# Building a Two-Helix Binder Against a Bacterial cAMP-Binding Protein

The target is a mycobacterial protein of the cAMP-binding family that includes catabolite gene activators, possibly shown as a single domain. The binder is an 84-residue minibinder.

Target sequence: MNSPASEPDPSVAGLDPEHLRVLLGLSRLVEFAAGASVFREGAPADRLWVVHHGLVQLHTHVPGRGDVPIDTVGAGDLLGWSWMTAPYQWHFAATALSASLAHEIDAAALRESSEADPVFGYAVACALSGALLDRLQATRARLLDLYATPDAGSQRTTAASPVTT

Starting design: MTEDELLEIRDILIDSKILFKVIQKLYAMAKKINGDAAKEAKKIYEKYKKILRELLNEIREMTAEDGDEEIEELIDEIFEMINQ

Modelled complex:
């Protein structure tokens, strides 16, 4: 019964332990070496992952610039969203930055289980929605960091604190 | 802003457009299950829209003097999706 994976946060993806166990029961455990491709931009999106350990970077290819990082996900995070909406192709690529361990879940199996058990299905929908809200907040925080960098600490008019009065 | 910062903003906007479609689908799924259970999904969805709108306004202010047409079109497109 003990998972061989690191102990993820009990609230990973916002699921209580019973629903998390059902979700992971749909999965198989997969390993990615550092630098390994988890999925490629444009390929069919038919699954998702719960990351147990490691860091996975989302990135996109920009002509003339190469791969540009978009976001990073780690232990307890969900990875893979494009299976939810047309055209059901990965919008970004994902690459393991470090050796990573994840549960891989087939999207069709998840849909079937959610339809068979509406309480589980609703819990999953709320957990996925919460994870997306958390990701939006993290993106906003990163953007505000970019916004502040050109004006480096010129917030307001102070002189004494590092940059404020 | 630097050209690198503008490129990152374009990528953030593209990601945001896709993820907004995903959260719309998740909310639609939750509504089909129905009743009081959909109230939490609605709260999350409405908060998502509020924060996304704030983010779009912040980006528009950040890039106002840069005149990047692609950024402006992405912003307008996402506002249009939110307001539907």
């Amino acid at each position: 019964m003990n998972s061989p994976a690191s102990e993820p946060d009990p609230s990973v993806a916002g699921l209580d332990p019973e629903h998390l166990r059902v979700l992971l029961g749909l999965s198989r455990l997969v390993e990615f070496a550092a630098g390994a491709s988890v999925f490629r931009e444009g390929a069919p999106a038919d699954r998702l992952w719960v990351v147990h350990h490691g860091l996975v970077q989302l990135h996109t290819h920009v002509p003339g610039r190469g791969d540009v990082p978009i976001d990073t996900v780690g232990a307890g995070d969900l990875l893979g969203w494009s299976w939810m909406t047309a055209p059901y192709q990965w919008h970004f690529a994902a690459t393991a930055l470090s050796a990573s361990l994840a549960h891989e879940i087939d999207a069709a199996a998840l849909r079937e289980s959610s339809e068979a058990d509406p309480v589980f299905g609703y819990a999953v929908a709320c957990a996925l929605s919460g994870a997306l809200l958390d990701r939006l907040q993290a993106t906003r925080a990163r953007l505000l960091d970019l916004y502040a960098t050109p004006d480096a600490g010129s917030q307001r008019t102070t002189a004494a604190s590092p940059v404020t009065t | 802003m630097t050209e690198d910062e503008l490129l990152e903003i374009r990528d953030i906007l593209i990601d945001s457009k896709i993820l907004f479609k995903v959260i719309q689908k998740l909310y639609a799924m939750a509504k089909k299950i129905n009743g009081d259970a959909a109230k939490e999904a609605k709260k999350i969805y409405e908060k998502y829209k509020k924060i996304l709108r704030e983010l779009l306004n912040e980006i528009r202010e950040m890039t106002a003097e840069d005149g990047d047409e692609e950024i402006e079109e992405l912003i307008d497109e996402i506002f249009e999706m939110i307001n539907q």

No binding was measured here: the structures and the effects of every edit are a model's predictions.

The binder laid two helices across the target. Helix 1 met a mixed surface. Near its beginning, acidic side chains faced the target's Arg65, Arg135 and Arg142, beside a strand bearing Val68 and Ile70. Further along, Val22 and Leu26 covered the target's Trp81, Met84, Leu128 and Leu132, and Ile33 reached Pro118 and Tyr122. Helix 2 ran along the target's Leu133, Leu136, Arg140 and Leu143. Each variant below was compared with the incumbent, the best design so far.

## 1. Ile18His/Ile33Phe/Glu58Asp

In helix 1, Ile18 touched the target's His91, and Ile33 lay against Pro118, Gly121 and Tyr122. In helix 2, Glu58 formed a salt bridge with the target's Arg140.

Introduced into the incumbent, the three edits produced a plain predicted gain in binding, and they were carried forward. His18 hydrogen-bonded to the target's Ser82 while keeping His91. Phe33 extended its contacts to Ser114 and Glu115, and Asp58 kept the salt bridge. The larger aromatic ring at 33 probably covered more surface, though the edits were not separated.

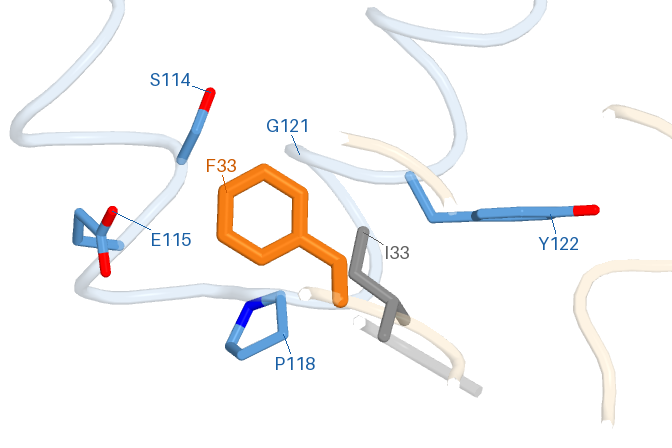
Ile33Phe, with the old side chain in gray, the new one in orange and the target's Ser114, Glu115, Pro118, Gly121 and Tyr122 in blue. Throughout, dashed lines are the polar contacts of just the one model drawn; only those that persist from model to model count as bonds in the text.

## 2. Val22Ala/Ile23Pro/Phe33Ile

All three positions lie in helix 1. Val22 covered the target's Trp81, Met84 and Leu132; Ile23 met Ser129 and Leu132; Phe33 held the contacts just described.

It would seem that this variant left predicted affinity much lower, so the incumbent stood. Ala22 and Pro23 kept only faint contacts, and Ile33 lost Ser114, Glu115 and Gly121. Proline fits poorly within a helix, which may have contributed to the loss.

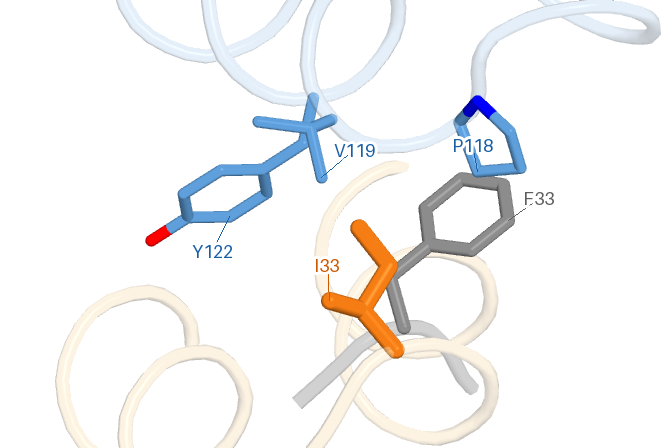
Phe33Ile, with the old binder laid onto the new pose, near the target's Pro118, Val119 and Tyr122.

## 3. His18Tyr/Lys32Asn/Tyr48Asp

In helix 1, His18 bonded to the target's Ser82 and touched His91, while Lys32 formed a salt bridge with Glu115. In helix 2, Tyr48 lay across Leu132, Leu133 and Leu136.

The predicted binding outlook was strongly negative, and the incumbent was kept. Tyr18 lost Ser82, Asn32 found no lasting partner, and Asp48 gave up Leu132. A charged aspartate probably suited that leucine-rich surface poorly, but its share of the loss is unknown.

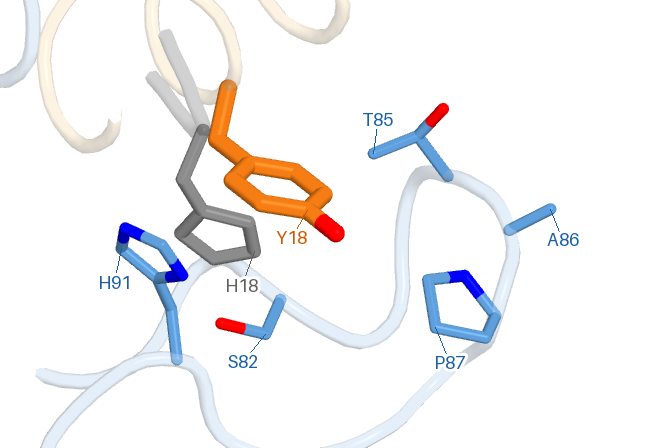
His18Tyr, beside the target's Ser82, Thr85, Ala86, Pro87 and His91.

## 4. Leu26Arg/Ala41Gln

Leu26, in helix 1, nestled against the target's Met84 and Leu128. Ala41, at the start of helix 2, touched Tyr122 and hydrogen-bonded to it through its own backbone.

Carrying these edits, the binder was probably much weaker than the incumbent, which remained in place. Arg26 kept Met84 but lost Leu128. Gln41 gained a hydrogen bond to Ser129 in place of the link to Tyr122. Putting a positive charge into a greasy contact was a likely cost.

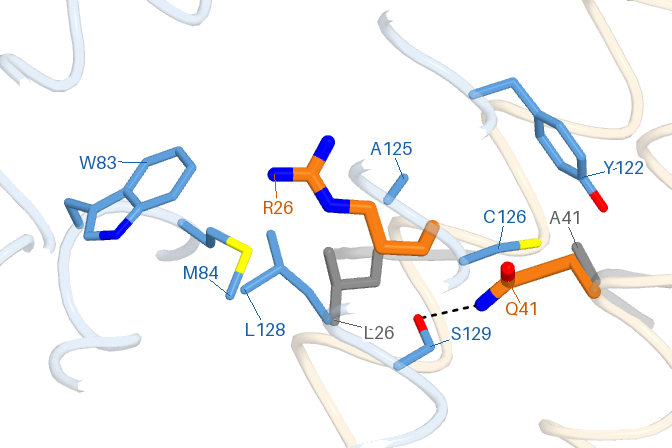
Leu26Arg and Ala41Gln, among the target's Trp83, Met84, Tyr122, Ala125, Cys126, Leu128 and Ser129.

## 5. Lys21Phe/Ile51Leu

Lys21, in helix 1, only grazed the target's Thr85. Ile51, in helix 2, rested on Leu136 and Gln137.

With these edits in the incumbent, predicted binding held about steady, and the variant was not adopted. Phe21 sat more firmly on Thr85, but Lys25 of the binder lost Met84. Leu51 touched the same two residues as before, as might be expected when one aliphatic side chain replaces another of equal size.

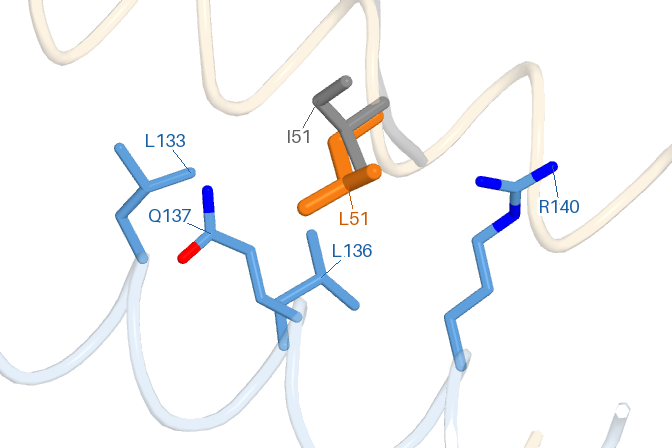
Ile51Leu, near the target's Leu133, Leu136, Gln137 and Arg140.

## 6. Val22Lys/Leu26Tyr

These helix 1 neighbors formed much of the greasy contact: Val22 with the target's Trp81, Met84 and Leu132, and Leu26 with Met84 and Leu128.

The binder was modified through both positions at once, and its predicted affinity fell sharply. The incumbent stayed. The model could not place this complex reliably, so no new contacts can be read. A lysine charge in a nonpolar patch is one plausible cause.

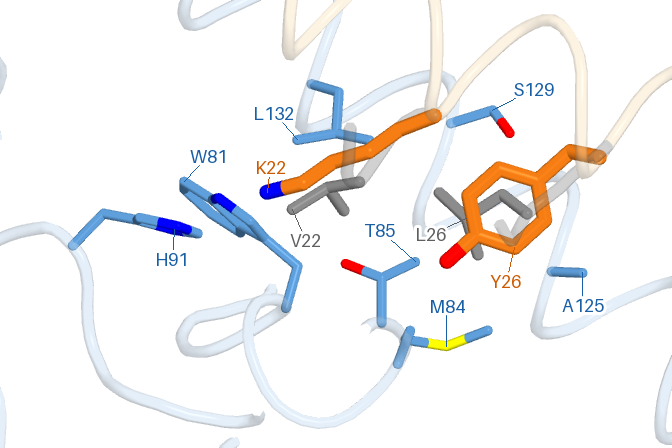
Val22Lys and Leu26Tyr, around the target's Trp81, Met84, Thr85, His91, Ala125, Ser129 and Leu132.

## 7. Met29His/Ala30Val/Asp58Glu

In helix 1, Met29 lightly touched the target's Met84 and Ala125, and Ala30 sat on Tyr122. In helix 2, Asp58 bridged to Arg140 and touched Leu144.

Introduced into the incumbent, the edits produced a plain predicted loss in binding and were set aside. His29 moved to Tyr122, while Val30 and Glu58 kept their predecessors' partners. Farther away, the binder's Leu7 lost Arg65, and Asp11 and Asp15 lost Ile70. The contacts do not show which edit was responsible.

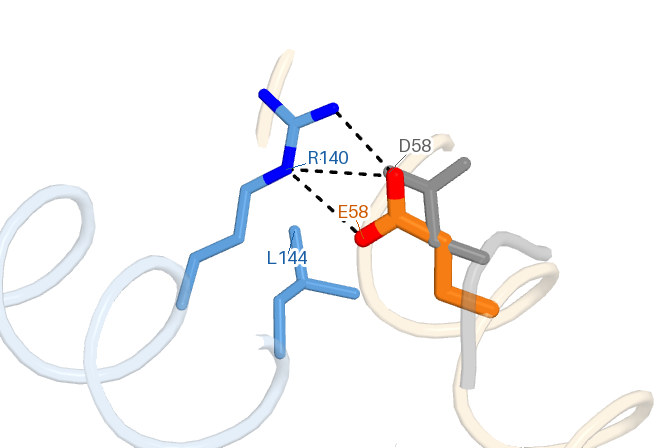
Asp58Glu, facing the target's Arg140 and Leu144.

## 8. Ala30Met/Ile59Ala

Ala30, in helix 1, touched the target's Tyr122. Ile59, in helix 2, lay against Leu143.

It would seem that this variant left predicted affinity much lower, and the incumbent was retained. Met30 still met Tyr122, but Ala59 had no lasting contact. The whole binder also shifted, which blurs any residue-by-residue account. The small alanine side chain probably left Leu143 less well covered.

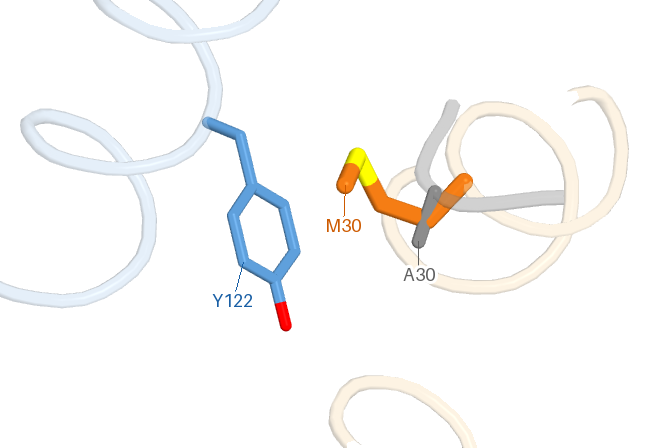
Ala30Met, with the old binder laid onto the new pose, at the target's Tyr122.

## 9. Ile23Leu/Ala41Phe/Leu55Ala

Ile23, in helix 1, met the target's Ser129 and Leu132. In helix 2, Ala41 touched Tyr122 and bonded to it through its backbone, while Leu55 lay along Arg140.

The predicted binding outlook was strongly negative, leaving the incumbent unchanged. Leu23 and Ala55 kept their partners. Phe41 kept the backbone bond and added Ala125, Cys126 and Ser129. These contacts do not explain so large a loss; more of them did not mean better predicted binding.

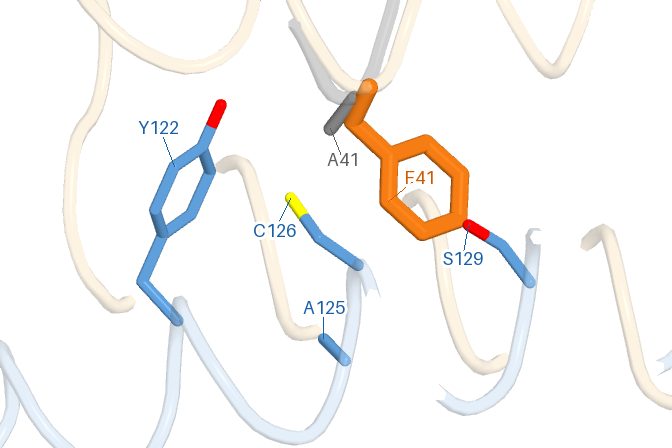
Ala41Phe, among the target's Tyr122, Ala125, Cys126 and Ser129.

## 10. Asp15Gly/Met29Phe/Lys32Trp

All three lie in helix 1. Asp15 bridged to the target's Arg135 and touched Ile70 and Phe92, though the like-charged Asp71 was close. Met29 lightly touched Met84 and Ala125, and Lys32 bridged to Glu115.

Carrying these edits, the binder was probably weaker than the incumbent, which was kept. Gly15 only brushed Ile70 and Phe92, Phe29 settled on Met84, and Trp32 lay against Glu115. Two salt bridges vanished with their charged side chains, a likely part of the cost.

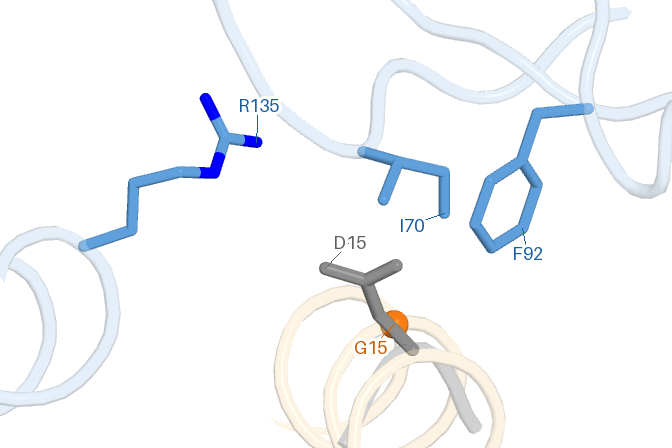
Asp15Gly, near the target's Ile70, Phe92 and Arg135.

## 11. Asp15Glu/Lys25Glu/Phe33Val

Again in helix 1, Asp15 held the target's Arg135, Lys25 lay on Met84, and Phe33 spanned Ser114, Glu115, Pro118, Gly121 and Tyr122.

With these edits in the incumbent, predicted binding declined plainly, and none was carried forward. Glu15 preserved the salt bridge but lost Ile70, Glu25 stayed on Met84, and Val33 retained only Pro118 and Tyr122. The smaller side chain at 33 probably left surface uncovered.

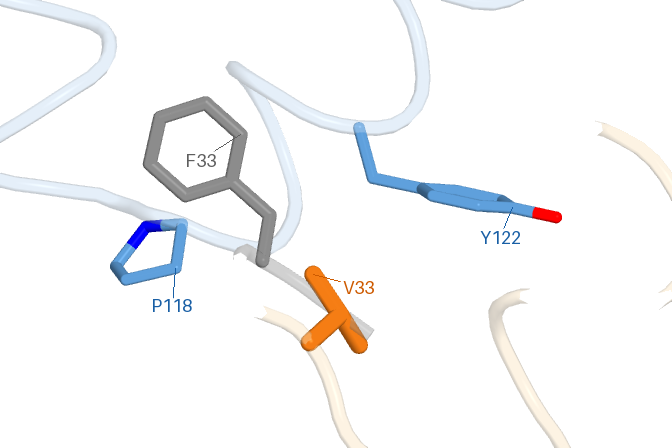
Phe33Val, with the old binder laid onto the new pose, by the target's Pro118 and Tyr122.

## 12. Phe33Ala/Lys47Ser

Phe33, in helix 1, held the same broad contact. Lys47, in helix 2, rested on the target's Leu133.

The binder was modified at one position in each helix, and its predicted affinity fell plainly; the incumbent stood. Ala33 touched only Tyr122, while Ser47 still met Leu133. Loss of the bulky ring is the likelier cause, though the edits were not tested apart.

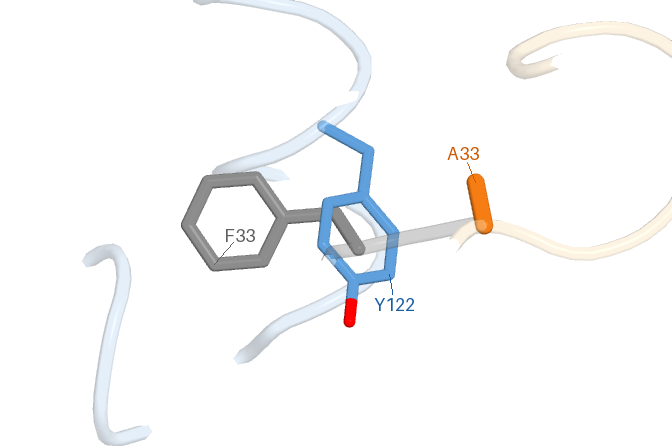
Phe33Ala, with the old binder laid onto the new pose, at the target's Tyr122.

## 13. Val22Glu/Lys39Tyr

Val22, in helix 1, covered the target's Trp81, Met84 and Leu132. Lys39, near the start of helix 2, just touched Tyr122.

Introduced into the incumbent, the pair produced a plain predicted loss in binding and was not adopted. Glu22 hydrogen-bonded to Thr85 and His91 but gave up its nonpolar partners; Tyr39 changed little. The new polar contacts probably did not repay the lost greasy ones.

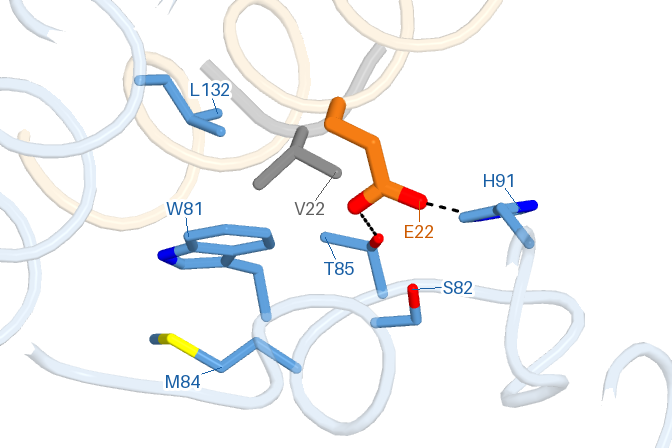
Val22Glu, amid the target's Trp81, Ser82, Met84, Thr85, His91 and Leu132.

## 14. Glu8Tyr/Asp11Leu

Both lie early in helix 1. Glu8 formed a salt bridge with the target's Arg142 and a hydrogen bond to Tyr147. Asp11 lay against Ile70.

It would seem that this variant left predicted affinity plainly higher, and it became the new incumbent. Tyr8 hydrogen-bonded to Arg142 and to the backbone of Ile70, and touched Ile70, Leu143 and Tyr147. Leu11 met Thr60, Val68 and Ile70. A nonpolar leucine probably suited this strand better than a charged aspartate, but the edits came together.

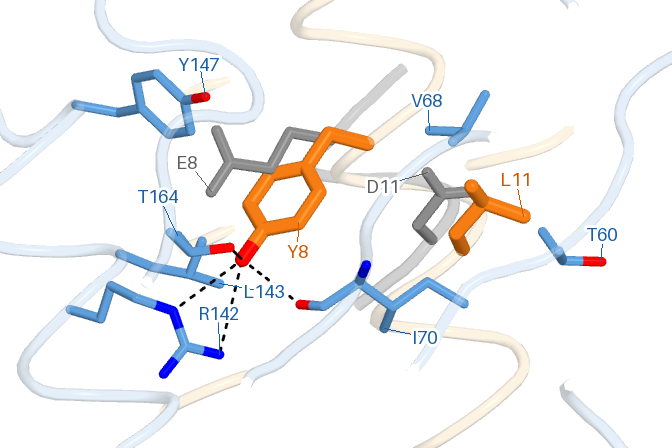
Glu8Tyr and Asp11Leu, with the target's Thr60, Val68, Ile70, Arg142, Leu143, Tyr147 and Thr164.

## 15. His18Glu/Ile51Glu/Asp58Glu

His18, in helix 1, bonded to the target's Ser82 and His91. In helix 2, Ile51 lay on Leu136 and Gln137, and Asp58 bridged to Arg140.

The predicted binding outlook was roughly neutral, so the incumbent was kept. Glu18 retained contact with His91 but lost both hydrogen bonds. Glu51 bonded to Gln137 and bridged to Arg140, and Glu58 held its own bridge to that arginine. The added attraction of opposite charges may have offset the loss at 18.

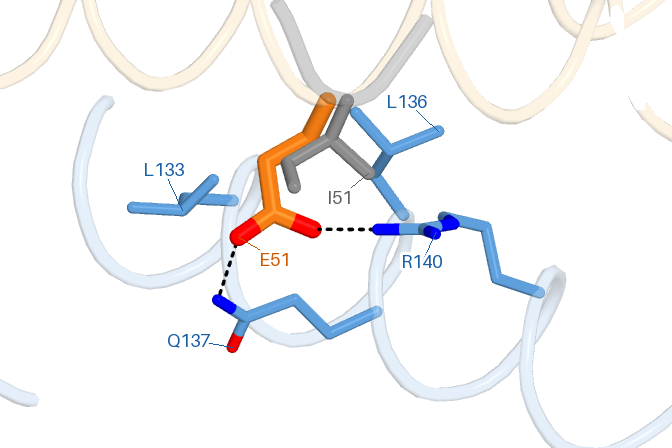
Ile51Glu, near the target's Leu133, Leu136, Gln137 and Arg140.

## The Final Design

The best design overall was the incumbent from variant 14, carrying Glu8Tyr/Asp11Leu/Ile18His/Ile33Phe/Glu58Asp. Its predicted binding was far better than the starting design's.

Final design: MTEDELLYIRLILIDSKHLFKVIQKLYAMAKKFNGDAAKEAKKIYEKYKKILRELLNDIREMTAEDGDEEIEELIDEIFEMINQ

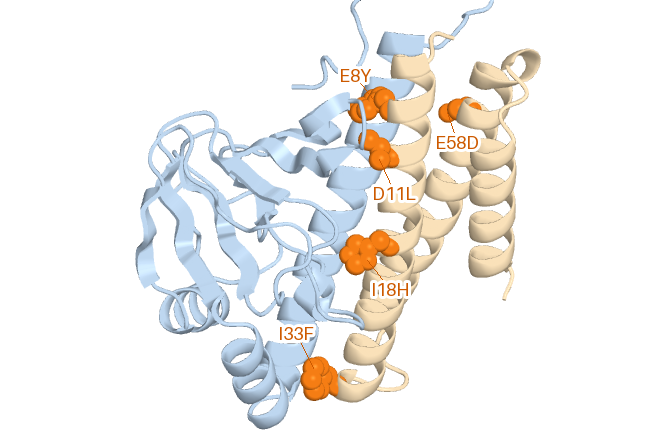
The whole final complex, with the target in pale blue, the binder in pale orange and the side chains that differ from the start as orange spheres.

## What This Target Wants from a Binder

The predictions favor a nonpolar center in helix 1. Val22 and Leu26 faced the target's Trp81, Met84, Leu128 and Leu132, and every variant that replaced either one lost. Charged side chains there are best avoided, as is proline at 23. At 33 a large aromatic is favored: phenylalanine arrived with a gain, and isoleucine, valine and alanine each appeared in losing variants.

Near the start of helix 1, the predictions favor tyrosine at 8 and leucine at 11, against the target's Ile70 strand and Arg142, though this pair was never separated. Asp15 is worth keeping opposite Arg135, since both glycine and glutamate came with losses. Histidine at 18 arrived with a gain, but glutamate appeared in a neutral variant, so the preference is uncertain.

In helix 2, small Ala41 beside Tyr122, Tyr48 on the leucines and Ile59 on Leu143 all seem worth keeping, although each was changed only alongside other edits. An acid at 58 suits Arg140, with no clear choice between aspartate and glutamate. Position 51 appears tolerant, accepting leucine or glutamate in neutral variants. Above all, the predictions favor matching side chains to their surroundings over simply adding contacts.